# Fitting a nanobody to the exposed strands of ErpA

This site on ErpA, an iron-sulfur cluster insertion protein from an alphaproteobacterium, poses a mixed chemical problem. Its strands offer backbone groups that need hydrogen-bond partners, while greasy side chains lie among charged ones. A binder has to cover the nonpolar surface without leaving polar groups buried and unpaired.

Target sequence: MESKSSIQISPKAAEHISKLLVQESKEQNSDVMLRIVVSSGGCSGFQYAFEFDDQRKEKDLFFEKEGAKILIDGPSLDLLNGAEIDFREELIGSALVIKDNPNATSSCGCGSSFSIF

Starting nanobody: QVQLVESGGGPVEAGGSLRLSCAASGRTSLLYSMAWFRQAPGKEREFLSVLVLDDGRTSIADSVKGRFTMSRDPAKITVYLQMNGLKPEDTAVYYCAANRVSLYSTDGGPKLEFDWGQGTQVTVSS

Folding the sequences together gives this model.
Amino acid sequence: MESKSSIQISPKAAEHISKLLVQESKEQNSDVMLRIVVSSGGCSGFQYAFEFDDQRKEKDLFFEKEGAKILIDGPSLDLLNGAEIDFREELIGSALVIKDNPNATSSCGCGSSFSIF
Amino acid sequence: QVQLVESGGGPVEAGGSLRLSCAASGRTSLLYSMAWFRQAPGKEREFLSVLVLDDGRTSIADSVKGRFTMSRDPAKITVYLQMNGLKPEDTAVYYCAANRVSLYSTDGGPKLEFDWGQGTQVTVSS
């Protein structure tokens, strides 16, 4: 059975993304969403970029959880299908990450430790 | 981009006190934490203290625990380092750093994003 492409957003990610979007929307004076772009390359496997964008394109897919508004195009979603967006934090640093991506050809970066300097 | 401006450095006698300030301006929506470091001549940059902006959690390096305290202005993005009981070995350039939420990662993990101030000189005479 084929299922629709989807991504999950952890509760922690939803909380932090929604806060970031509120702050960024005020700074840009527009309704900003978070675009995810997935690309391959380098020795580290997939690369995940999170970009602020106030323009939803015709073929964009939209996901929302508790104020966290996500835009993603079809090709990127195919590479993320089944993965979870998460937020990792320690006192000295924080990041949006992709967790448990079943499409990664090398081990996914979920649970990776922060590097200091 | 975020601009960080340190102030409050200068000469001070051993046993004295100084209060450093660091004000953040520019695009501050991504700021997560702010930290103090120092670098003495010929030495590597040393972590001193960090404060998480959202909830005020702090940590301070063992080398200065009990003498240095980090705090923030509740109304603006400004952090302070209160330095008491200063010793000649505290002589250094003191740097403010700000961590931005990282918006880029790989399957190998995220990369931390920092902005740095230009530093302020503290000179402790005996």
């Amino acid at each position: 059975m084929e299922s629709k492409s989807s991504i999950q957003i952890s509760p922690k990610a939803a909380e932090h993304i929604s806060k970031l979007l509120v702050q960024e929307s005020k700074e840009q004076n527009s309704d900003v969403m978070l675009r995810i772009v997935v690309s391959s390359g380098g020795c580290s496997g997939f690369q995940y970029a999170f970009e602020f964008d106030d323009q939803r394109k015709e073929k964009d897919l939209f996901f929302e959880k508790e104020g966290a508004k996500i835009l993603i195009d079809g090709p990127s979603l195919d590479l993320l299908n089944g993965a979870e967006i998460d937020f990792r934090e320690e006192l000295i640093g924080s990041a949006l990450v992709i967790k448990d991506n079943p499409n990664a050809t090398s081990s996914c970066g979920c649970g990776s430790s922060f590097s200091i300097f | 981009q975020v601009q960080l401006v340190e102030s409050g450095g200068g000469p001070v006698e051993a046993g004295g006190s100084l209060r450093l300030s660091c004000a953040a301006s520019g695009r501050t929506s991504l700021l997560y934490s702010m930290a103090w470091f120092r670098q003495a001549p010929g030495k590597e940059r040393e972590f001193l203290s960090v404060l998480v902006l959202d909830d005020g959690r702090t940590s301070i390096a063992d080398s200065v625990k009990g003498r240095f305290t980090m705090s923030r202005d509740p109304a603006k993005i400004t952090v302070y380092l209160q330095m008491n009981g200063l010793k000649p070995e505290d002589t250094a350039v003191y740097y403010c750093a700000a961590n931005r939420v990282s918006l880029y990662s790989t399957d190998g993990g995220p990369k931390l994003e920092f902005d740095w101030g230009q530093g302020t000189q503290v000179t402790v005479s005996s």

All structures were computed, and every verdict on binding was a prediction from a modelled interface, not a measurement. Numbering is sequential along each chain and follows no antibody scheme. Mutations were always in the binder, whose binding loops are CDR1, CDR2 and CDR3.

## Trial 1: Positions 105, 107 and 109

In CDR3, serine 105 was changed to leucine, aspartate 107 to glutamine and glycine 109 to glutamine. Ser105 paired its backbone with target Tyr48, Asp107 hydrogen-bonded to target Ser44, Phe46, Tyr48 and Gly109, and the binder's Gly109 grazed target Ser112.

Predicted affinity fell, so the starting design stayed. Leu105 kept the pairing and added packing against target Tyr48 and Val97, but Gln107 found no lasting partner and Gln109 only brushed target Cys110. Losing the aspartate's network was a plausible cause, though it was not isolated.

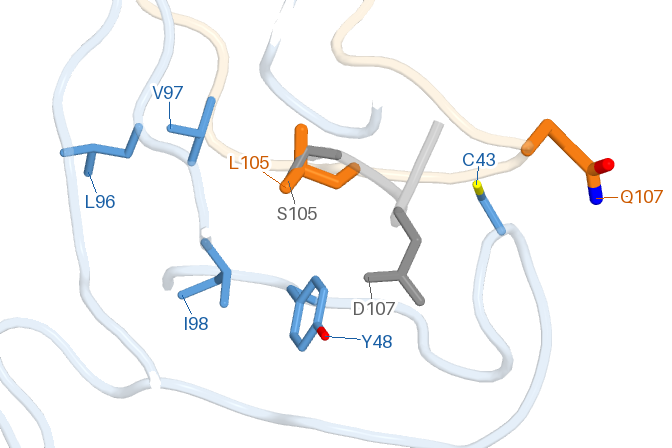
Aspartate 107 to glutamine and serine 105 to leucine near target Tyr48 and Val97, with the old binder overlaid on the new pose (old side chains gray, new orange, target blue). Only one of the repeated predictions is pictured each time, with dashes for its possible hydrogen bonds; only those that persist from model to model count as bonds in the text.

## Trial 2: Position 102

Serine 102 was changed to isoleucine in CDR3. The serine paired its backbone with target Ser94 and Leu96 and rested against Ala95.

Predicted affinity rose, making this the best design so far. Ile102 kept the same contacts, while binder Leu112 traded packing on target Ser115 for Ile92. Isoleucine's branched side chain favors an extended backbone, so it may have steadied the pairing while covering Ala95 better.

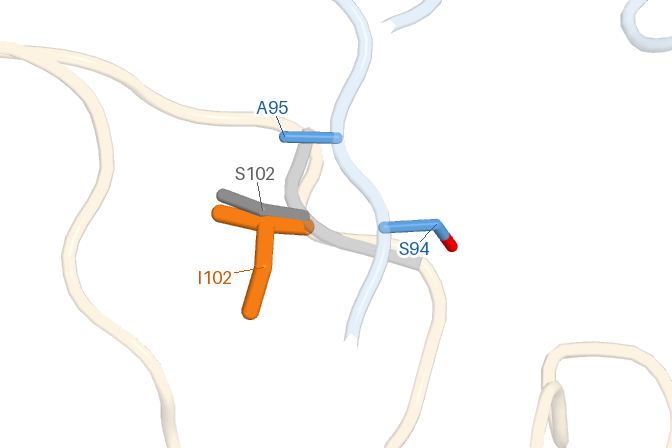
Serine 102 to isoleucine beside target Ser94 and Ala95.

## Trial 3: Positions 57, 102 and 103

This trial combined arginine 57 to lysine, isoleucine 102 to leucine and leucine 103 to valine. Arg57 in CDR2 formed a salt bridge with target Glu89, Ile102 lay against target Ala95, and Leu103 nestled among target Phe50, Phe52 and Leu96.

The variant ranked far worse and was dropped. It could not be placed reliably on the target, leaving no contacts to explain why such conservative changes were so costly together.

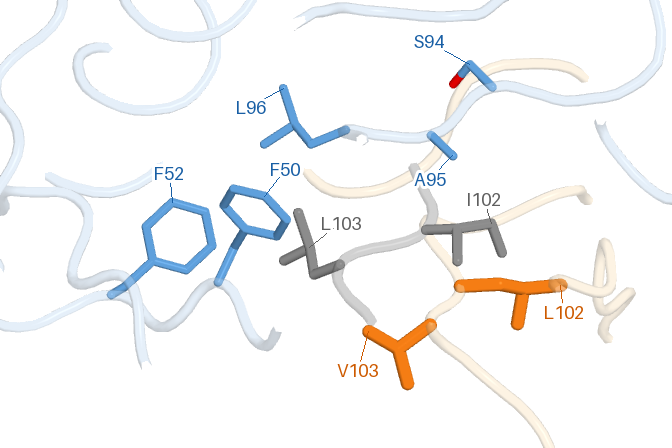
Leucine 103 to valine and isoleucine 102 to leucine, overlaid on the earlier pose near target Phe50, Phe52 and Ala95.

## Trial 4: Position 104

Tyrosine 104 was changed to alanine in CDR3. The tyrosine hydrogen-bonded to target Gln47 and lay against Gln47 and Ala49.

The mutation was predicted to impair binding and was not kept. Ala104 merely skimmed target Tyr48, suggesting that a methyl group could not replace the tyrosine's contacts in this pose.

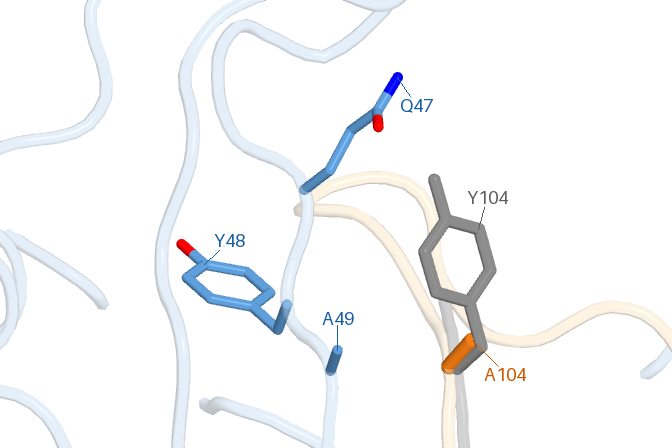
Tyrosine 104 to alanine beside target Gln47, Tyr48 and Ala49.

## Trial 5: Position 106

Threonine 106 was changed to aspartate in CDR3. In the best design so far, the threonine had no stable target partner.

Predicted affinity was essentially unchanged, and threonine stayed. Asp106 lay at the fringe of target Phe46, Gln47 and Gly109, where its charge probably had little to gain or lose.

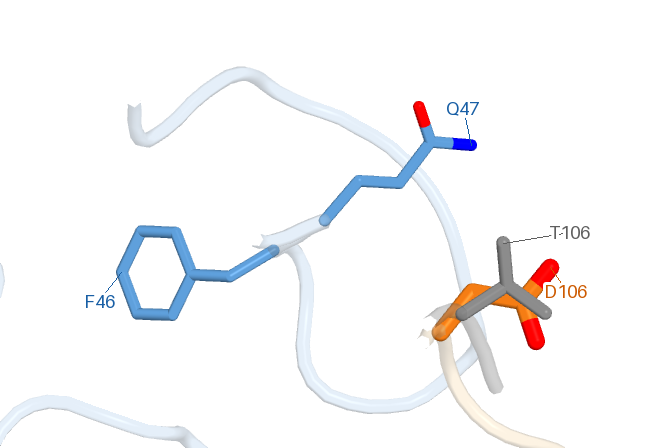
Threonine 106 to aspartate near target Phe46 and Gln47.

## Trial 6: Position 32

Tyrosine 32 was changed to glutamine in CDR1. The tyrosine hydrogen-bonded to target Glu89 and the Glu90 backbone, and covered Glu89, Gly93 and Ser94.

The variant came out behind in the prediction and was set aside. Gln32 still touched target Gly93 and Ser94 and bonded to the Gly93 backbone. However, the glutamate contacts vanished, as did binder Ser33's bond to the target Leu91 backbone, probably loosening the hold on this turn.

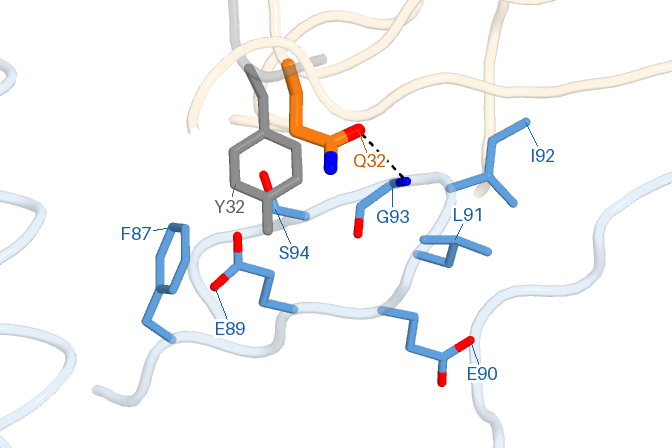
Tyrosine 32 to glutamine beside target Glu89 through Ser94.

## Trial 7: Positions 28, 30 and 59

The mutations were threonine 28 to leucine and leucine 30 to phenylalanine in CDR1, with serine 59 to aspartate in CDR2. Leu30 leaned on target Phe52, while Thr28 and Ser59 scarcely reached target Glu27 and Leu91, respectively.

Predicted affinity fell sharply, and none was kept. Leu28 remained peripheral, Phe30 met target Leu20 and Phe52, and Asp59 pressed on target Leu91. Placing a charge against leucine may have been costly, but the contacts did not clearly explain so large a fall.

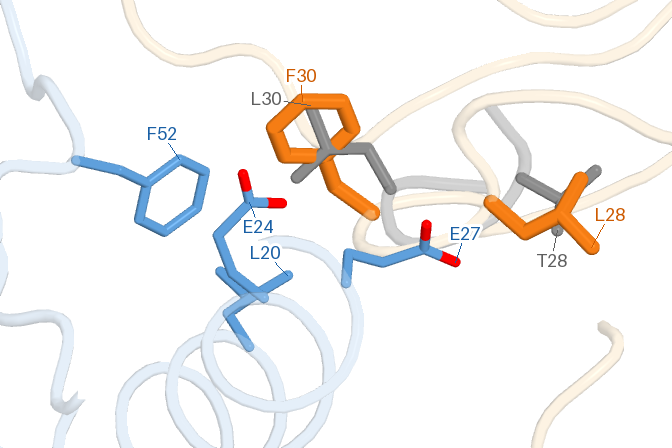
Leucine 30 to phenylalanine and threonine 28 to leucine near target Leu20, Glu27 and Phe52.

## Trial 8: Position 101

Valine 101 was changed to leucine in CDR3. The valine rested on target Leu20.

This design ranked worse and was dropped. Leu101 reached target Phe87, Ser94, Ala95 and Leu96, but binder Asp54 lost its salt bridge to target Lys19, and binder Phe114 left target Phe117. The longer side chain may have gained local packing at the expense of fit elsewhere.

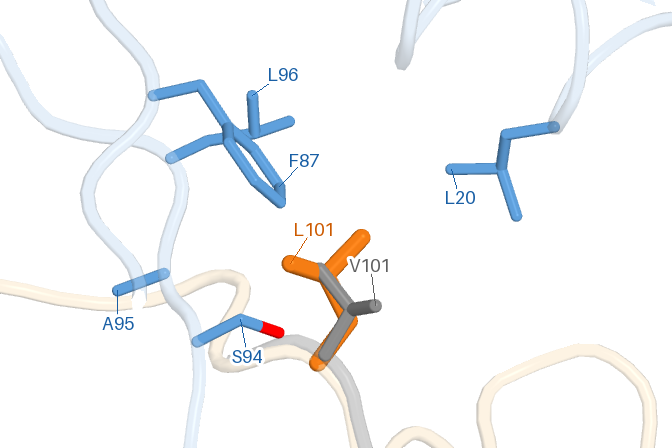
Valine 101 to leucine among target Leu20, Phe87 and Leu96.

## Trial 9: Positions 27, 103 and 105

This trial combined arginine 27 to glutamine, leucine 103 to alanine and serine 105 to asparagine. Arg27 in CDR1 formed a salt bridge with target Glu24, Leu103 occupied the hydrophobic patch around target Phe50, and Ser105 paired with the target Tyr48 backbone.

By the model, the variant was far less likely to bind, and it was discarded. No dependable pose emerged. Removing both a charge pair and a hydrophobic anchor could account for that, though their shares were unknown.

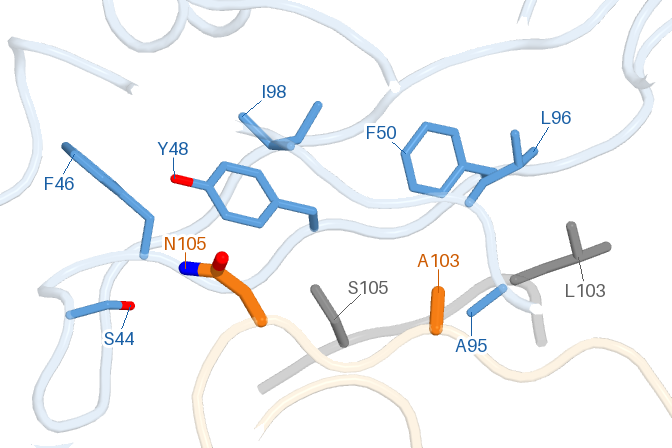
Leucine 103 to alanine and serine 105 to asparagine, overlaid on the earlier pose near target Tyr48, Phe50 and Leu96.

## Trial 10: Positions 27, 59 and 102

The mutations were arginine 27 to glycine, serine 59 to lysine and isoleucine 102 to phenylalanine. Arg27 paired with target Glu24, Ser59 grazed target Leu91, and Ile102 ran alongside target Ser94 to Leu96.

The variant came out far behind in the prediction and was dropped. Its placement was uncertain. The lost arginine or a bulky ring beside the target strand might have contributed, but neither was tested alone.

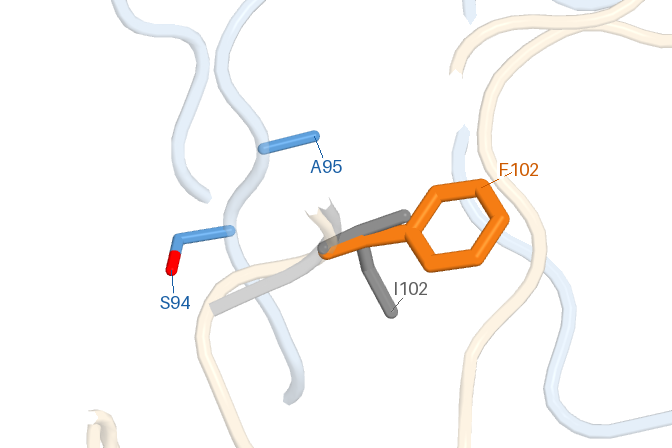
Isoleucine 102 to phenylalanine beside target Ser94 and Ala95.

## Trial 11: Positions 29, 102 and 112

Serine 29 was changed to threonine, isoleucine 102 to arginine and leucine 112 to histidine. Ser29 in CDR1 hydrogen-bonded to target Glu24 and Glu27. In CDR3, Ile102 covered target Ala95, and Leu112 touched target Ile92 and Ile116.

Predicted affinity dropped steeply, so the best design so far still carried only the Ile102 mutation. The model settled on no convincing arrangement, perhaps because polar side chains had replaced nonpolar ones facing greasy surface.

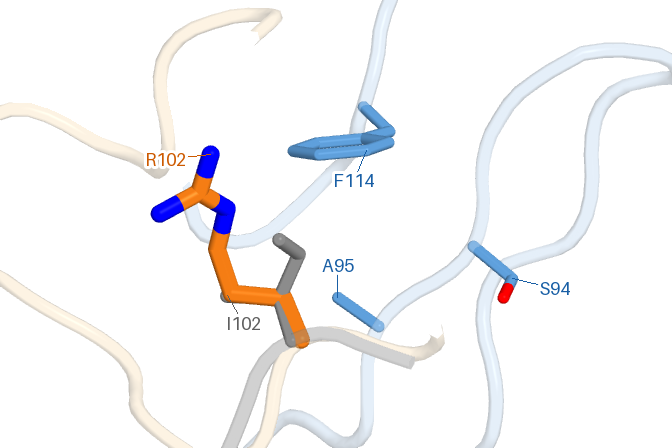
Isoleucine 102 to arginine near target Ser94, Ala95 and Phe114.

## Trial 12: Positions 32, 101 and 106

This trial combined tyrosine 32 to glutamine, valine 101 to leucine and threonine 106 to aspartate. Tyr32 held the target turn around Glu89, Val101 touched target Leu20, and Thr106 lacked a steady partner.

The combination was predicted to improve binding and became the best design so far. The pose shifted. Gln32 hydrogen-bonded to target His16, and Leu101 sat against target Phe50, Ala95 and Leu96. Asp106 formed a salt bridge with target Arg88, touched Val97 and Lys99, and paired with the Ile98 backbone.

Singly, these mutations had ranked worse or about the same. Their value apparently depended on one another, with the shifted pose offering each new partners.

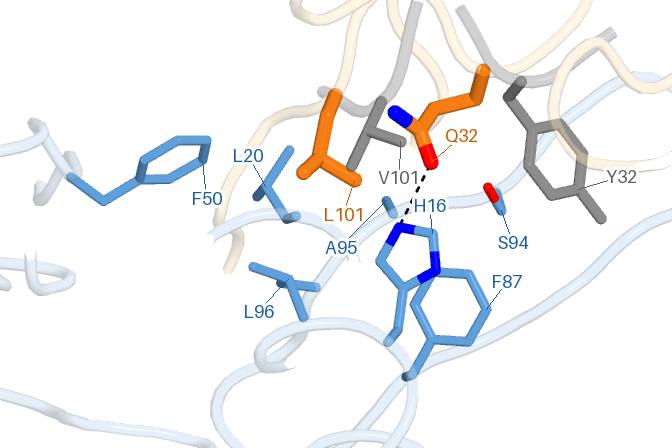
Valine 101 to leucine and tyrosine 32 to glutamine near target His16, Phe50 and Leu96.

## Trial 13: Position 50

Valine 50 was changed to isoleucine in CDR2. The valine sat against target Ile92.

The variant ranked far worse, and valine stayed. Ile50 touched target Ile92 and Ile116, but binder framework residue Phe47 lost target Leu91 and Ile92, and Gln32 swapped target His16 for Ser94. The extra carbon may have crowded an already snug fit.

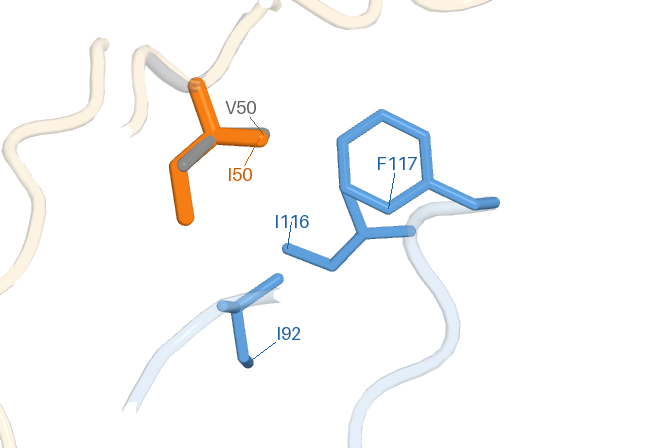
Valine 50 to isoleucine near target Ile92 and Ile116, with the old binder overlaid on the new pose.

## Trial 14: Positions 54, 59 and 104

The mutations were aspartate 54 to glycine, serine 59 to lysine and tyrosine 104 to proline. In CDR2, Asp54 paired with target Lys19 and Ser59 skimmed target Leu91. Tyr104 now lay over target Ala95 to Val97, with backbone bonds to Leu96 and Ile98.

The set was predicted to impair binding severely and was discarded. No trustworthy pose was found. Proline lacks a backbone amide hydrogen and may have broken the strand pairing, although removing the salt bridge could also have mattered.

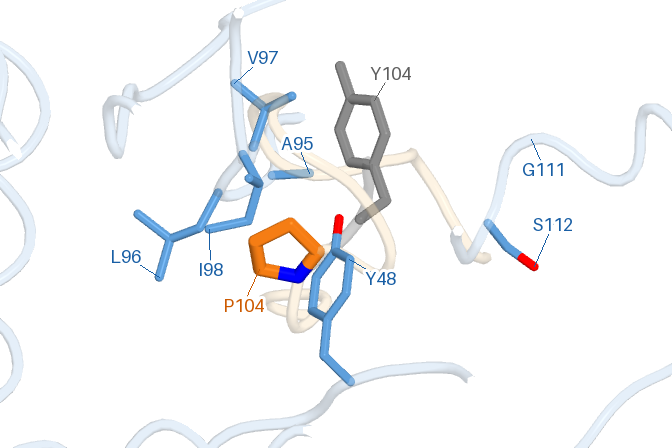
Tyrosine 104 to proline, overlaid on the earlier pose beside target Leu96, Val97 and Ile98.

## Trial 15: Positions 104, 105 and 107

Tyrosine 104 was changed to serine, serine 105 to alanine and aspartate 107 to glutamate. Tyr104 paired with target Leu96 and Ile98, Ser105 touched target Tyr48, and Asp107 had no lasting contact in this pose.

Predicted affinity rose, and all three were kept. Ser104 preserved the backbone bonds, Ala105 stayed against target Tyr48, and Glu107 reached target Ser107. In CDR1, Arg27, Leu30 and Gln32 gained contacts with target Glu24, Leu20 and Ser94, respectively. The ring at 104 seemed dispensable after the pose shift, unlike in trial 4, but no single mutation could be credited.

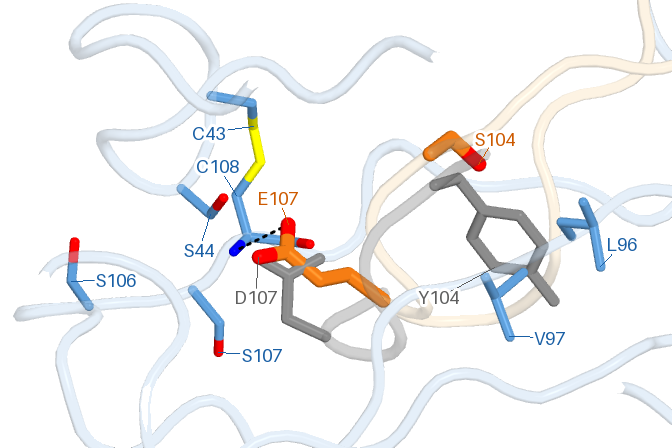
Tyrosine 104 to serine and aspartate 107 to glutamate near target Leu96, Val97 and Ser107.

## What the predictions favored

The design from trial 15 was the overall best and ranked far better than the start. It carried Gln32, Leu101, Ile102, Ser104, Ala105, Asp106 and Glu107, and its interface was predicted with confidence.

Final nanobody: QVQLVESGGGPVEAGGSLRLSCAASGRTSLLQSMAWFRQAPGKEREFLSVLVLDDGRTSIADSVKGRFTMSRDPAKITVYLQMNGLKPEDTAVYYCAANRLILSADEGGPKLEFDWGQGTQVTVSS

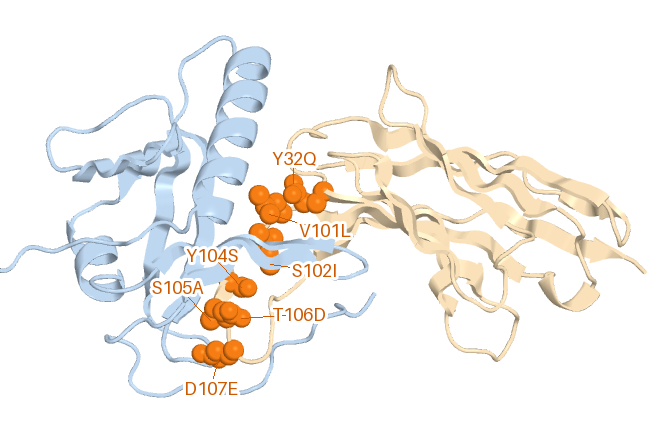
The final complex, with the target pale blue, the binder pale orange and side chains that differ from the start as orange spheres.

The predictions favored a CDR3 that paired like a strand, through its backbone at 102, 104 and 106, with target Leu96 and Ile98. Leucines at 101 and 103 covered the hydrophobic surface around target Phe50 and Leu96, helped by Leu30. Isoleucine at 102 was the only mutation to improve the prediction alone, while small residues at 104 and 105 and glutamine at 32 were favored only in combination.

Around this core, the model favored complementary charges: binder Arg27, Asp54, Arg57 and Asp106 opposite target Glu24, Lys19, Glu89 and Arg88, respectively. Target Ile92 was best met by binder Phe47 and a compact Val50.

The predictions argued against enlarging position 50 to isoleucine. Less certainly, since these changes came in groups, they also argued against shrinking Leu103, replacing Ile102, putting proline in the paired strand, charging position 59 or removing the salt bridges.